A minibinder on the helical surface of DOG1-like 2

The surface that this binder covers is a helical patch of protein DOG1-like 2, from Dioscorea cayennensis subsp. rotundata, where leucines, aromatic rings and a proline lie among polar and charged side chains. The binder, 89 residues long, meets it mainly through helices 1 and 4. All structures and changes in binding described here are computed, and none has been checked by experiment.

Target sequence: MPALQLGSVWLQQQRLLKDDLNTARTTSNSNIMRDAVSRAMVRYEAYFRARAETVRADPVRFYCEPWVTPLERGTHWIAGWRPSAVIHLLYSESGIRFQAQLEDLLLGIHSGDLGDLSPRQLGRVDEVQRRTIAEEGEIEDELRELQVGLGDLFPVTDADLVEKIRKMEEIIRRADGLRMRTLKDVVDILEPAQAVDILVAAADLEIGMREIGMCWERSR

Starting binder: MSEEERRRRNAVIRELRQFRDDMAGRDPDHPMVPVLDEAIDVLSDESLSPEEQDRRLGEILDRMEEVLEEHPEDYGLISYAKAVLELMR

This is the structural model for those sequences.
């Protein structure tokens, strides 16, 4: 199945974009880091495009996410990570760095990293979170209506089932659209070094969750 | 108070004013605006004893947390401003 290859290919792409971002980070050059961020976002766009093709082929199987571990699936939202989790990751990674460097910031020593977000940037991130959470609720309402309505299929007609599966595809596509939009909006708020930091943290989280999930499966 | 402590206090006031101005620019009636104004006033009031200042700052931090609970949509701004103020305790 293309879906099974998609999962393994994406994990490899996460390693590659992380290495590219880390290399750019060592230069301390904003233009080099901006270019690496741009390349990482192209990889994300390609990934979501490949997901769209895969979900169209088999929405039901795609929703089950057979390419991730049970631990990952159990912590996921609709066919993948929750879009607002990007914002939570940002707050967590930024907050740790902010606390560690707050004394320096008060002395006018600015790291320029993810712990050095301005009030304006924080306000814009808060706005993205508000919009993301609101749209998550709308998508969840659509999924709930679909799930409740499955009970009304019996006796089932082929046309009724086809329509419900088409709706499931639309819901998953909308969830992916929100994932990509949320990530892009966050990256657009950040300075290059800050964007590198969040994208590396996101890659570390996905790679780490896969590794933990694999370990969990082996120890059962 | 030492010169270093005065510089630190003044830096905290400067940072709190940036948070206050950003919040007020988006919503002049936001409940966090008067809380930040009071924090700046308390830090600026050289007539307060250290004990009275600390008591007042604790009350202000409690009010910041109450605003955050009522306005979770402003988590980033409020939580970071709160962390800046906590340096003075």
């Amino acid at each position: 199945m293309p879906a099974l290859q998609l999962g393994s290919v994406w994990l490899q792409q996460q390693r590659l974009l992380k290495d590219d971002l880390n290399t750019a980070r060592t230069t301390s050059n904003s233009n080099i880091m901006r270019d690496a961020v741009s390349r990482a976002m192209v990889r994300y766009e390609a990934y979501f495009r490949a997901r769209a093709e895969t979900v169209r082929a088999d929405p039901v199987r795609f929703y089950c996410e057979p390419w991730v571990t049970p631990l990952e699936r159990g912590t996921h939202w609709i066919a993948g990570w929750r879009p607002s989790a990007v914002i939570h990751l940002l707050y967590s990674e930024s907050g740790i760095r902010f606390q560690a460097q707050l004394e320096d910031l008060l002395l006018g020593i600015h790291s320029g990293d993810l712990g050095d977000l301005s009030p304006r940037q924080l306000g814009r991130v808060d706005e993205v979170q508000r919009r993301t959470i609101a749209e998550e609720g709308e998508i969840e309402d659509e999924l709930r209506e679909l799930q409740v309505g499955l009970g009304d299929l019996f006796p089932v007609t082929d046309a009724d089932l086809v329509e419900k599966i088409r709706k499931m595809e639309e819901i998953i596509r909308r969830a992916d659209g929100l994932r990509m939009r949320t990530l892009k909006d966050v990256v657009d708020i950040l300075e290059p070094a800050q964007a590198v930091d969040i994208l590396v943290a996101a890659a570390d989280l996905e790679i780490g969750m896969r590794e933990i999930g694999m370990c969990w499966e082996r120890s059962r | 108070m030492s010169e270093e402590e005065r510089r630190r206090r003044n830096a905290v006031i400067r940072e709190l004013r940036q948070f206050r101005d950003d919040m007020a620019g988006r919503d002049p009636d936001h409940p966090m605006v008067p809380v930040l104004d009071e924090a700046i006033d308390v830090l600026s009031d050289e007539s307060l004893s250290p004990e009275e200042q600390d008591r007042r700052l604790g009350e202000i931090l409690d009010r910041m947390e109450e605003v955050l609970e009522e306005h979770p949509e402003d988590y980033g701004l409020i939580s970071y401003a709160k962390a800046v103020l906590e340096l003075m305790r």

At the outset, binder helix 1 runs from target E103 and L106 to P119, while helix 4 touches target Y91, F98, L102 and L122 and hydrogen bonds through its backbone to D126. Each trial is compared with the parent, the best design up to that point.

The first trial combines Q18->M and F19->Y, and engagement with the target likely fades. In the parent, helix 1 residue F19 rests against target P119 and L122, while Q18 grazes P119. The variant cannot be placed reliably. A tyrosine hydroxyl may be costly to bury in this nonpolar spot, though the methionine could also contribute.

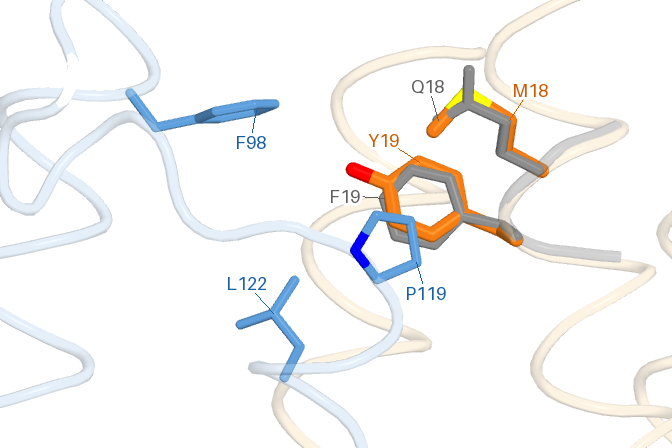
Binder edits F19->Y and Q18->M beside target F98, P119 and L122, with old side chains gray, new ones orange and target residues blue. These views use one predicted model apiece and draw its polar contacts as dashes; the text counts only contacts that most of the models share.

Under F19->L and Y75->H, predicted affinity moves sharply downward. The parent's F19 covers target P119 and L122, and Y75, on helix 4, leans on target Y91. Both replacements are smaller and histidine is more polar, so lost nonpolar contact is a plausible cause, but no dependable complex emerges to show it.

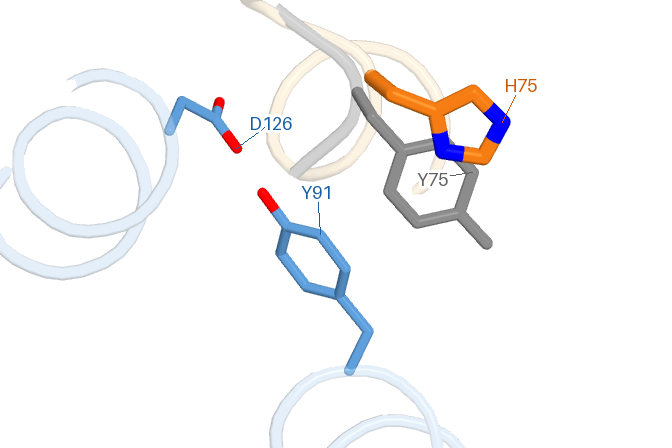
Binder edit Y75->H near target Y91 and D126.

The variant with V12->I, D22->N and E73->L is predicted to be a far worse binder than the parent. Originally, V12 and D22 on helix 1 touch target L106 and P119 respectively, and loop residue E73 lies against target R130. The edits remove negative charge, including that beside the arginine, which may matter. The variant's placement is too uncertain to settle the cause.

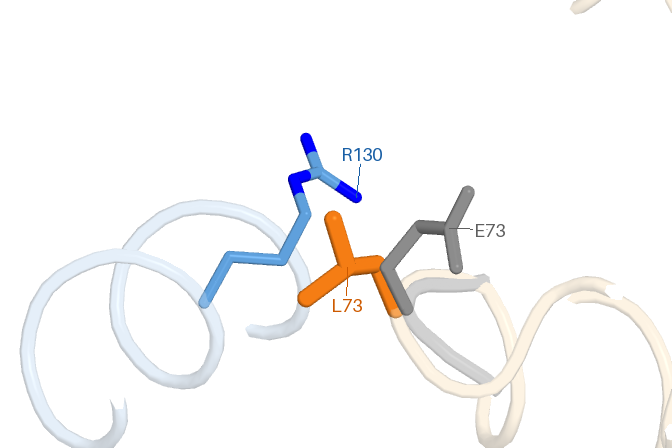
Binder edit E73->L beside target R130.

Where E15->T and Y80->F are made, modelled affinity climbs. Binder position 15 touches target L106 before and after. On helix 4, Y80 hydrogen bonds to target S94 and the backbone of G95; F80 gives up those bonds but nestles against S94, G95, F98 and L122, and binder V84 now reaches F98. A plain ring may seat better here, or threonine may suit the leucine better than a charged glutamate does. Both edits are carried forward.

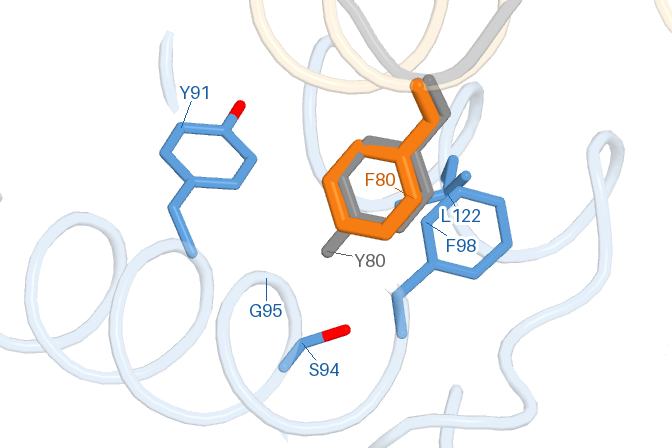
Binder edit Y80->F among target S94, G95, F98 and L122.

Together, F19->G and A83->L are predicted to render the binder much less potent. Glycine gives up the ring's hold on target P119 and L122, and the binder adopts a different position, with residue 83 meeting target A50 instead of F98. Glycine also tends to loosen helices, so the loss need not reflect on leucine at 83.

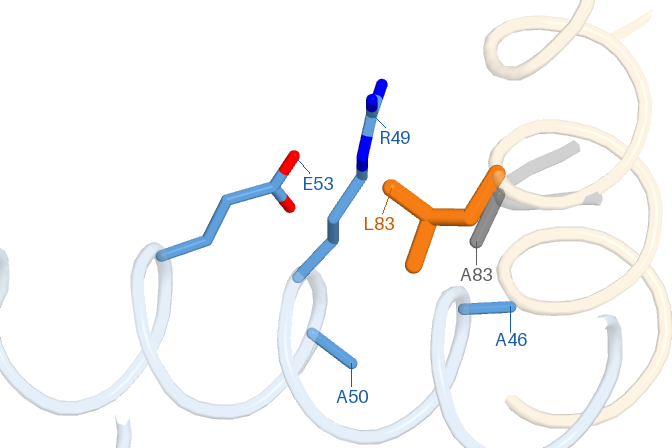
Binder edit A83->L with target A46, R49, A50 and E53.

With A83->I alone, engagement with the target likely intensifies. The alanine on helix 4 touches only target F98, whereas isoleucine keeps that contact and extends to Q99. The larger nonpolar side chain probably fills space that a methyl group leaves open. I83 joins the parent.

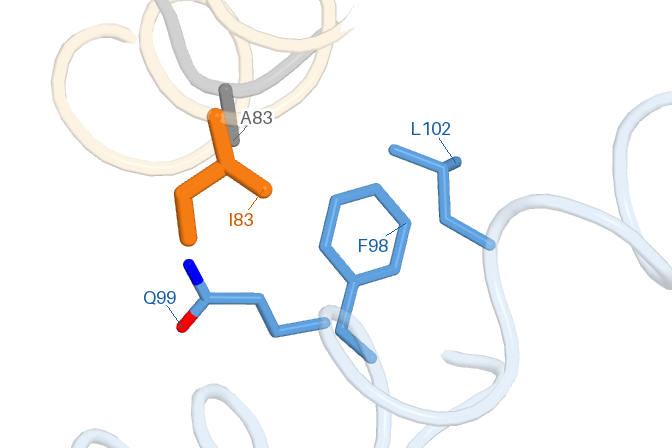
Binder edit A83->I near target F98, Q99 and L102.

Under A11->V, E73->S and L77->R, computed affinity drops steeply. In the parent, A11 touches target L106 and E73 touches R130. L77, on helix 4, sits among target P119, L122 and G123, its backbone bonded to D126. Forcing a long, charged arginine into that nonpolar seat is a likely culprit, but the edits are not separated and the variant has no trustworthy bound structure.

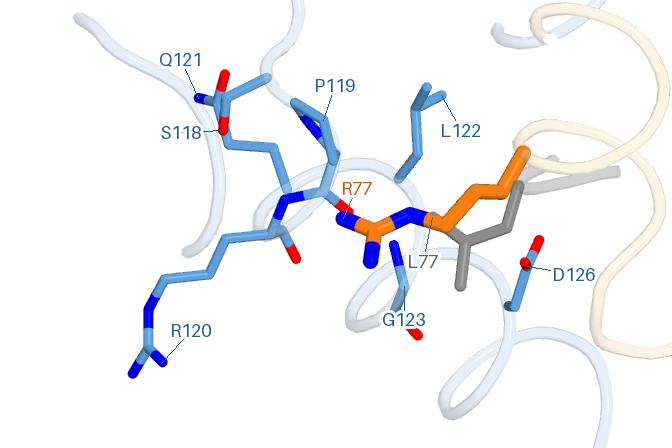
Binder edit L77->R among target P119, L122, G123 and D126.

The variant with R26->K and L87->F is expected to bind better than the parent. On helix 4, F87 meets the same target residues as the leucine, L102, E103 and L106, perhaps covering them more fully with its broad ring. Binder residue 26 stays marginal, brushing target G123 and D126 where it had brushed G123 and E127. Both edits are kept, their separate shares unknown.

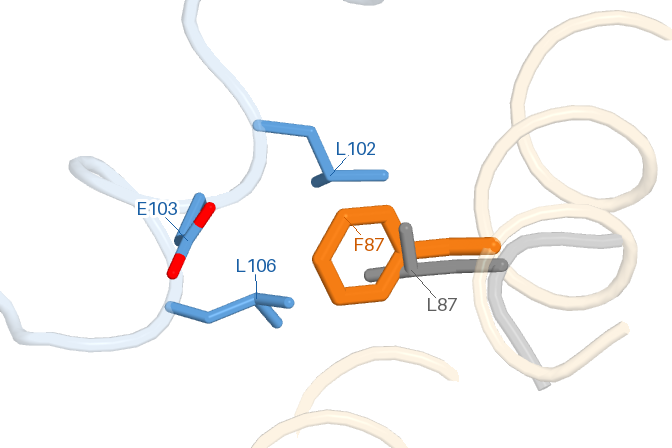
Binder edit L87->F against target L102, E103 and L106.

Where D22->Q is made by itself, predicted affinity falls a long way. The aspartate on helix 1 lies against target P119, and with the longer, neutral glutamine no clear binding arrangement is found. The parent's contact does not explain so large an effect.

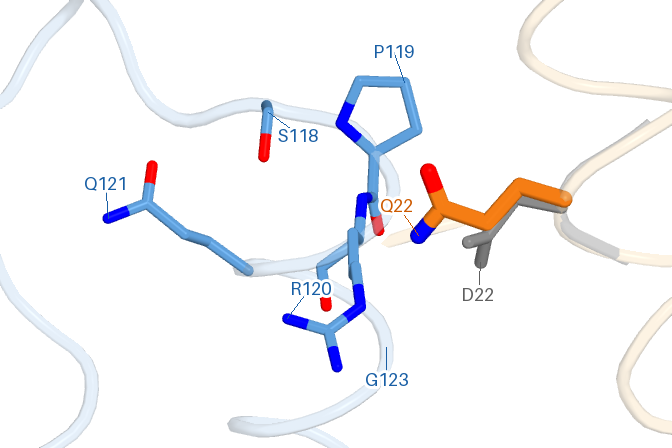
Binder edit D22->Q near target P119, R120 and G123.

Pairing D22->Q with E73->P is predicted to leave the binder far less potent. The binder shifts, and its contacts from position 22 to target P119 and from position 73 to target R130 vanish without stable replacements. Since the glutamine alone is already harmful in this parent, the proline's own effect is unclear.

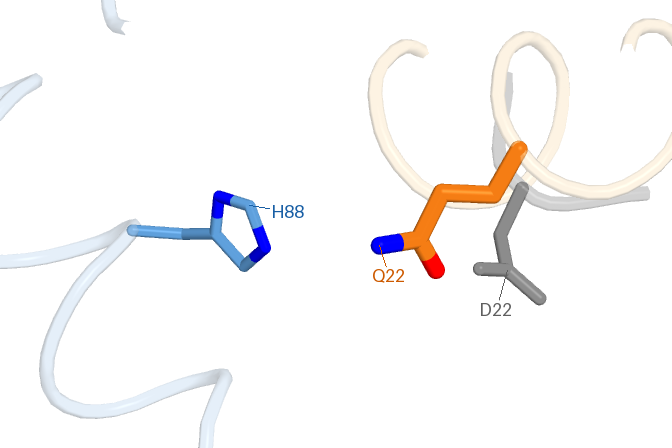
Binder edit D22->Q with target H88.

With R8->E and E73->R, engagement likely fades severely. Binder R8 only skims target E103 in this parent, while E73 rests on target R130. Afterward the binder is displaced and neither position holds a lasting contact. Each reversal would bring like charges together in the old arrangement, so repulsion is a reasonable inference.

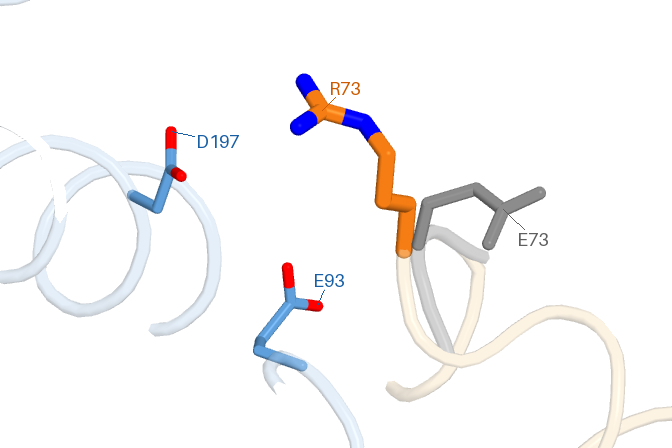
Binder edit E73->R with target E93 and D197.

Under V12->F, modelled affinity moves downward. This helix 1 position touches target L106 with either side chain, and binder V84 even gains a contact with target L102. The contacts do not account for the decline, although the ring may be too bulky for the space that valine occupies.

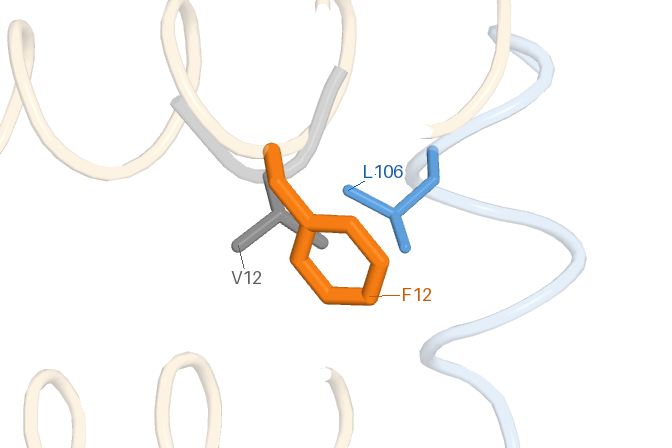
Binder edit V12->F beside target L106.

The I83->V variant is predicted to be about as good a binder as the parent. Valine preserves the contacts with target F98 and Q99, suggesting that a branched nonpolar group suffices and that isoleucine's extra carbon adds little. The parent retains I83.

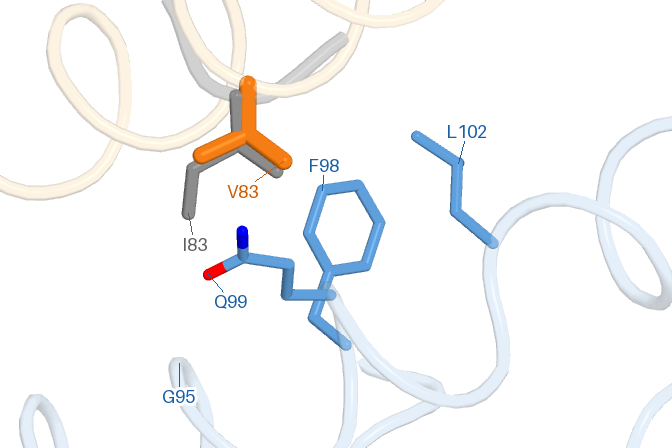
Binder edit I83->V near target F98, Q99 and L102.

Where Q18->E, D22->Q and D74->N are made together, computed affinity climbs. E18 settles against target P119, which Q18 only grazed, Q22 spans P119 and R120, and binder V84 gains target L102. In the loop, neutral N74 removes a negative charge close to target D126. Relief of that repulsion may help, and E18 may replace the charge lost at 22 in the neighborhood of target R120. Neither idea is tested alone, but the effect of Q22 appears to depend on, or be outweighed by, its companions. All three edits enter the parent.

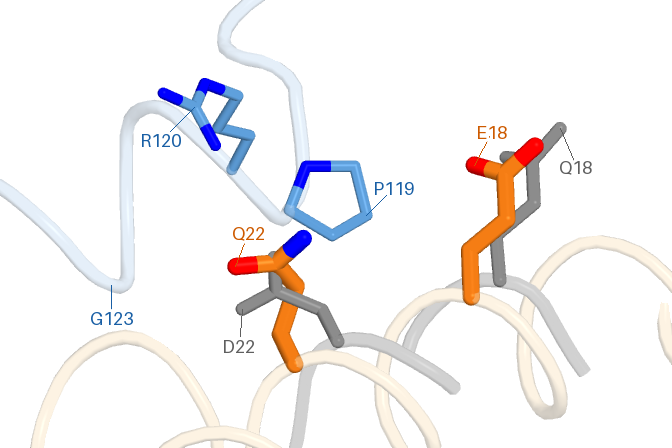
Binder edits D22->Q and Q18->E near target P119, R120 and G123.

The edits E73->D and Y75->K are expected to render the binder less potent. The shorter D73 loses target R130 and lightly touches the like-charged D126. K75 still lies on target Y91, but a flexible lysine probably matches that ring less well than another aromatic does. Either change could explain the loss.

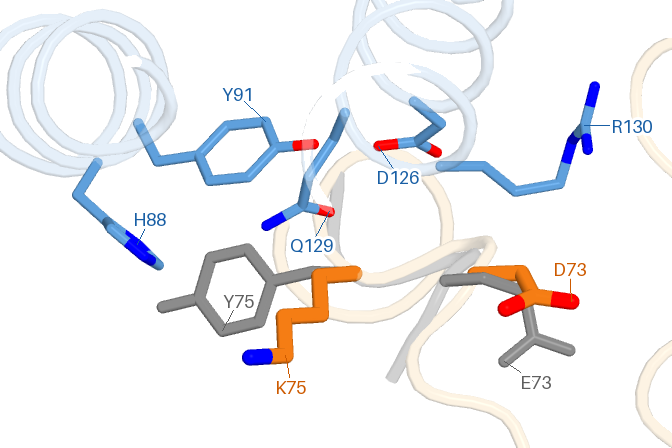
Binder edits Y75->K and E73->D near target Y91, D126 and R130.

With I83->H and V84->F, engagement likely weakens greatly. H83 keeps target F98 and Q99 and adds a hydrogen bond to Q99, while F84 keeps F98 and L102 and adds L106. These gains do not explain the result. Burial of a polar histidine, or crowding by adjacent rings on helix 4, may cost more than the new contacts return.

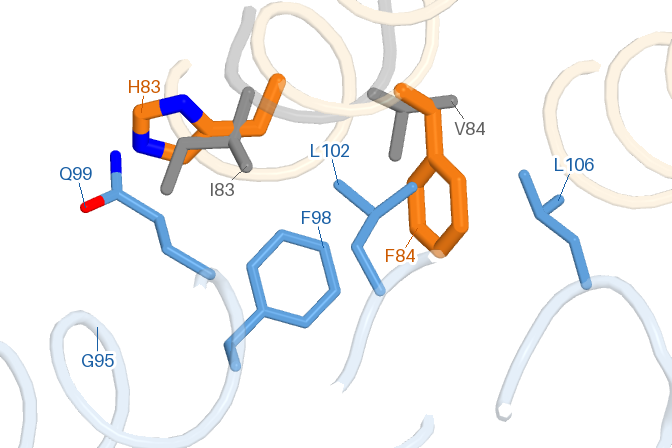
Binder edits I83->H and V84->F among target F98, Q99, L102 and L106.

The best design overall carries E15->T, Q18->E, D22->Q, R26->K, D74->N, Y80->F, A83->I and L87->F. It is predicted to bind far better than the starting design, and its interface is modelled with confidence.

Final binder: MSEEERRRRNAVIRTLREFRDQMAGKDPDHPMVPVLDEAIDVLSDESLSPEEQDRRLGEILDRMEEVLEEHPENYGLISFAKIVLEFMR

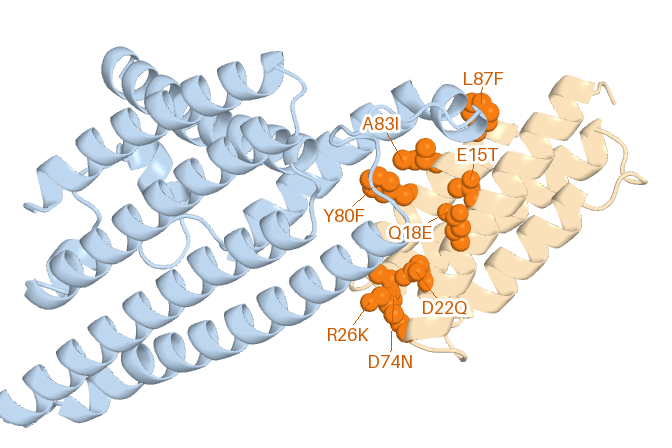
The whole final complex, with the target pale blue, the binder pale orange and side chains that differ from the start as orange spheres.

Against this target, the predictions favor a nonpolar face on binder helix 4: phenylalanine at 80 against target F98 and L122, isoleucine or valine at 83 against F98 and Q99, a compact valine at 84, and phenylalanine at 87 over L102 and L106. They favor keeping binder F19 and L77 on target P119 and L122, binder Y75 on target Y91, and small nonpolar residues at 11 and 12 beside L106. Around that core, the preferred binder offers backbone hydrogen bonds from 76 and 77 to target D126, a glutamate at 73 beside target R130, and the combination of E18, Q22 and neutral N74.

The predictions disfavor Q22 without those companions and a large ring at 12. On the weaker evidence of combined edits, they also disfavor shrinking F19 or adding a hydroxyl to it, placing a positive charge at 75 or 77, reversing the charges at 8 and 73, and putting rings at both 83 and 84.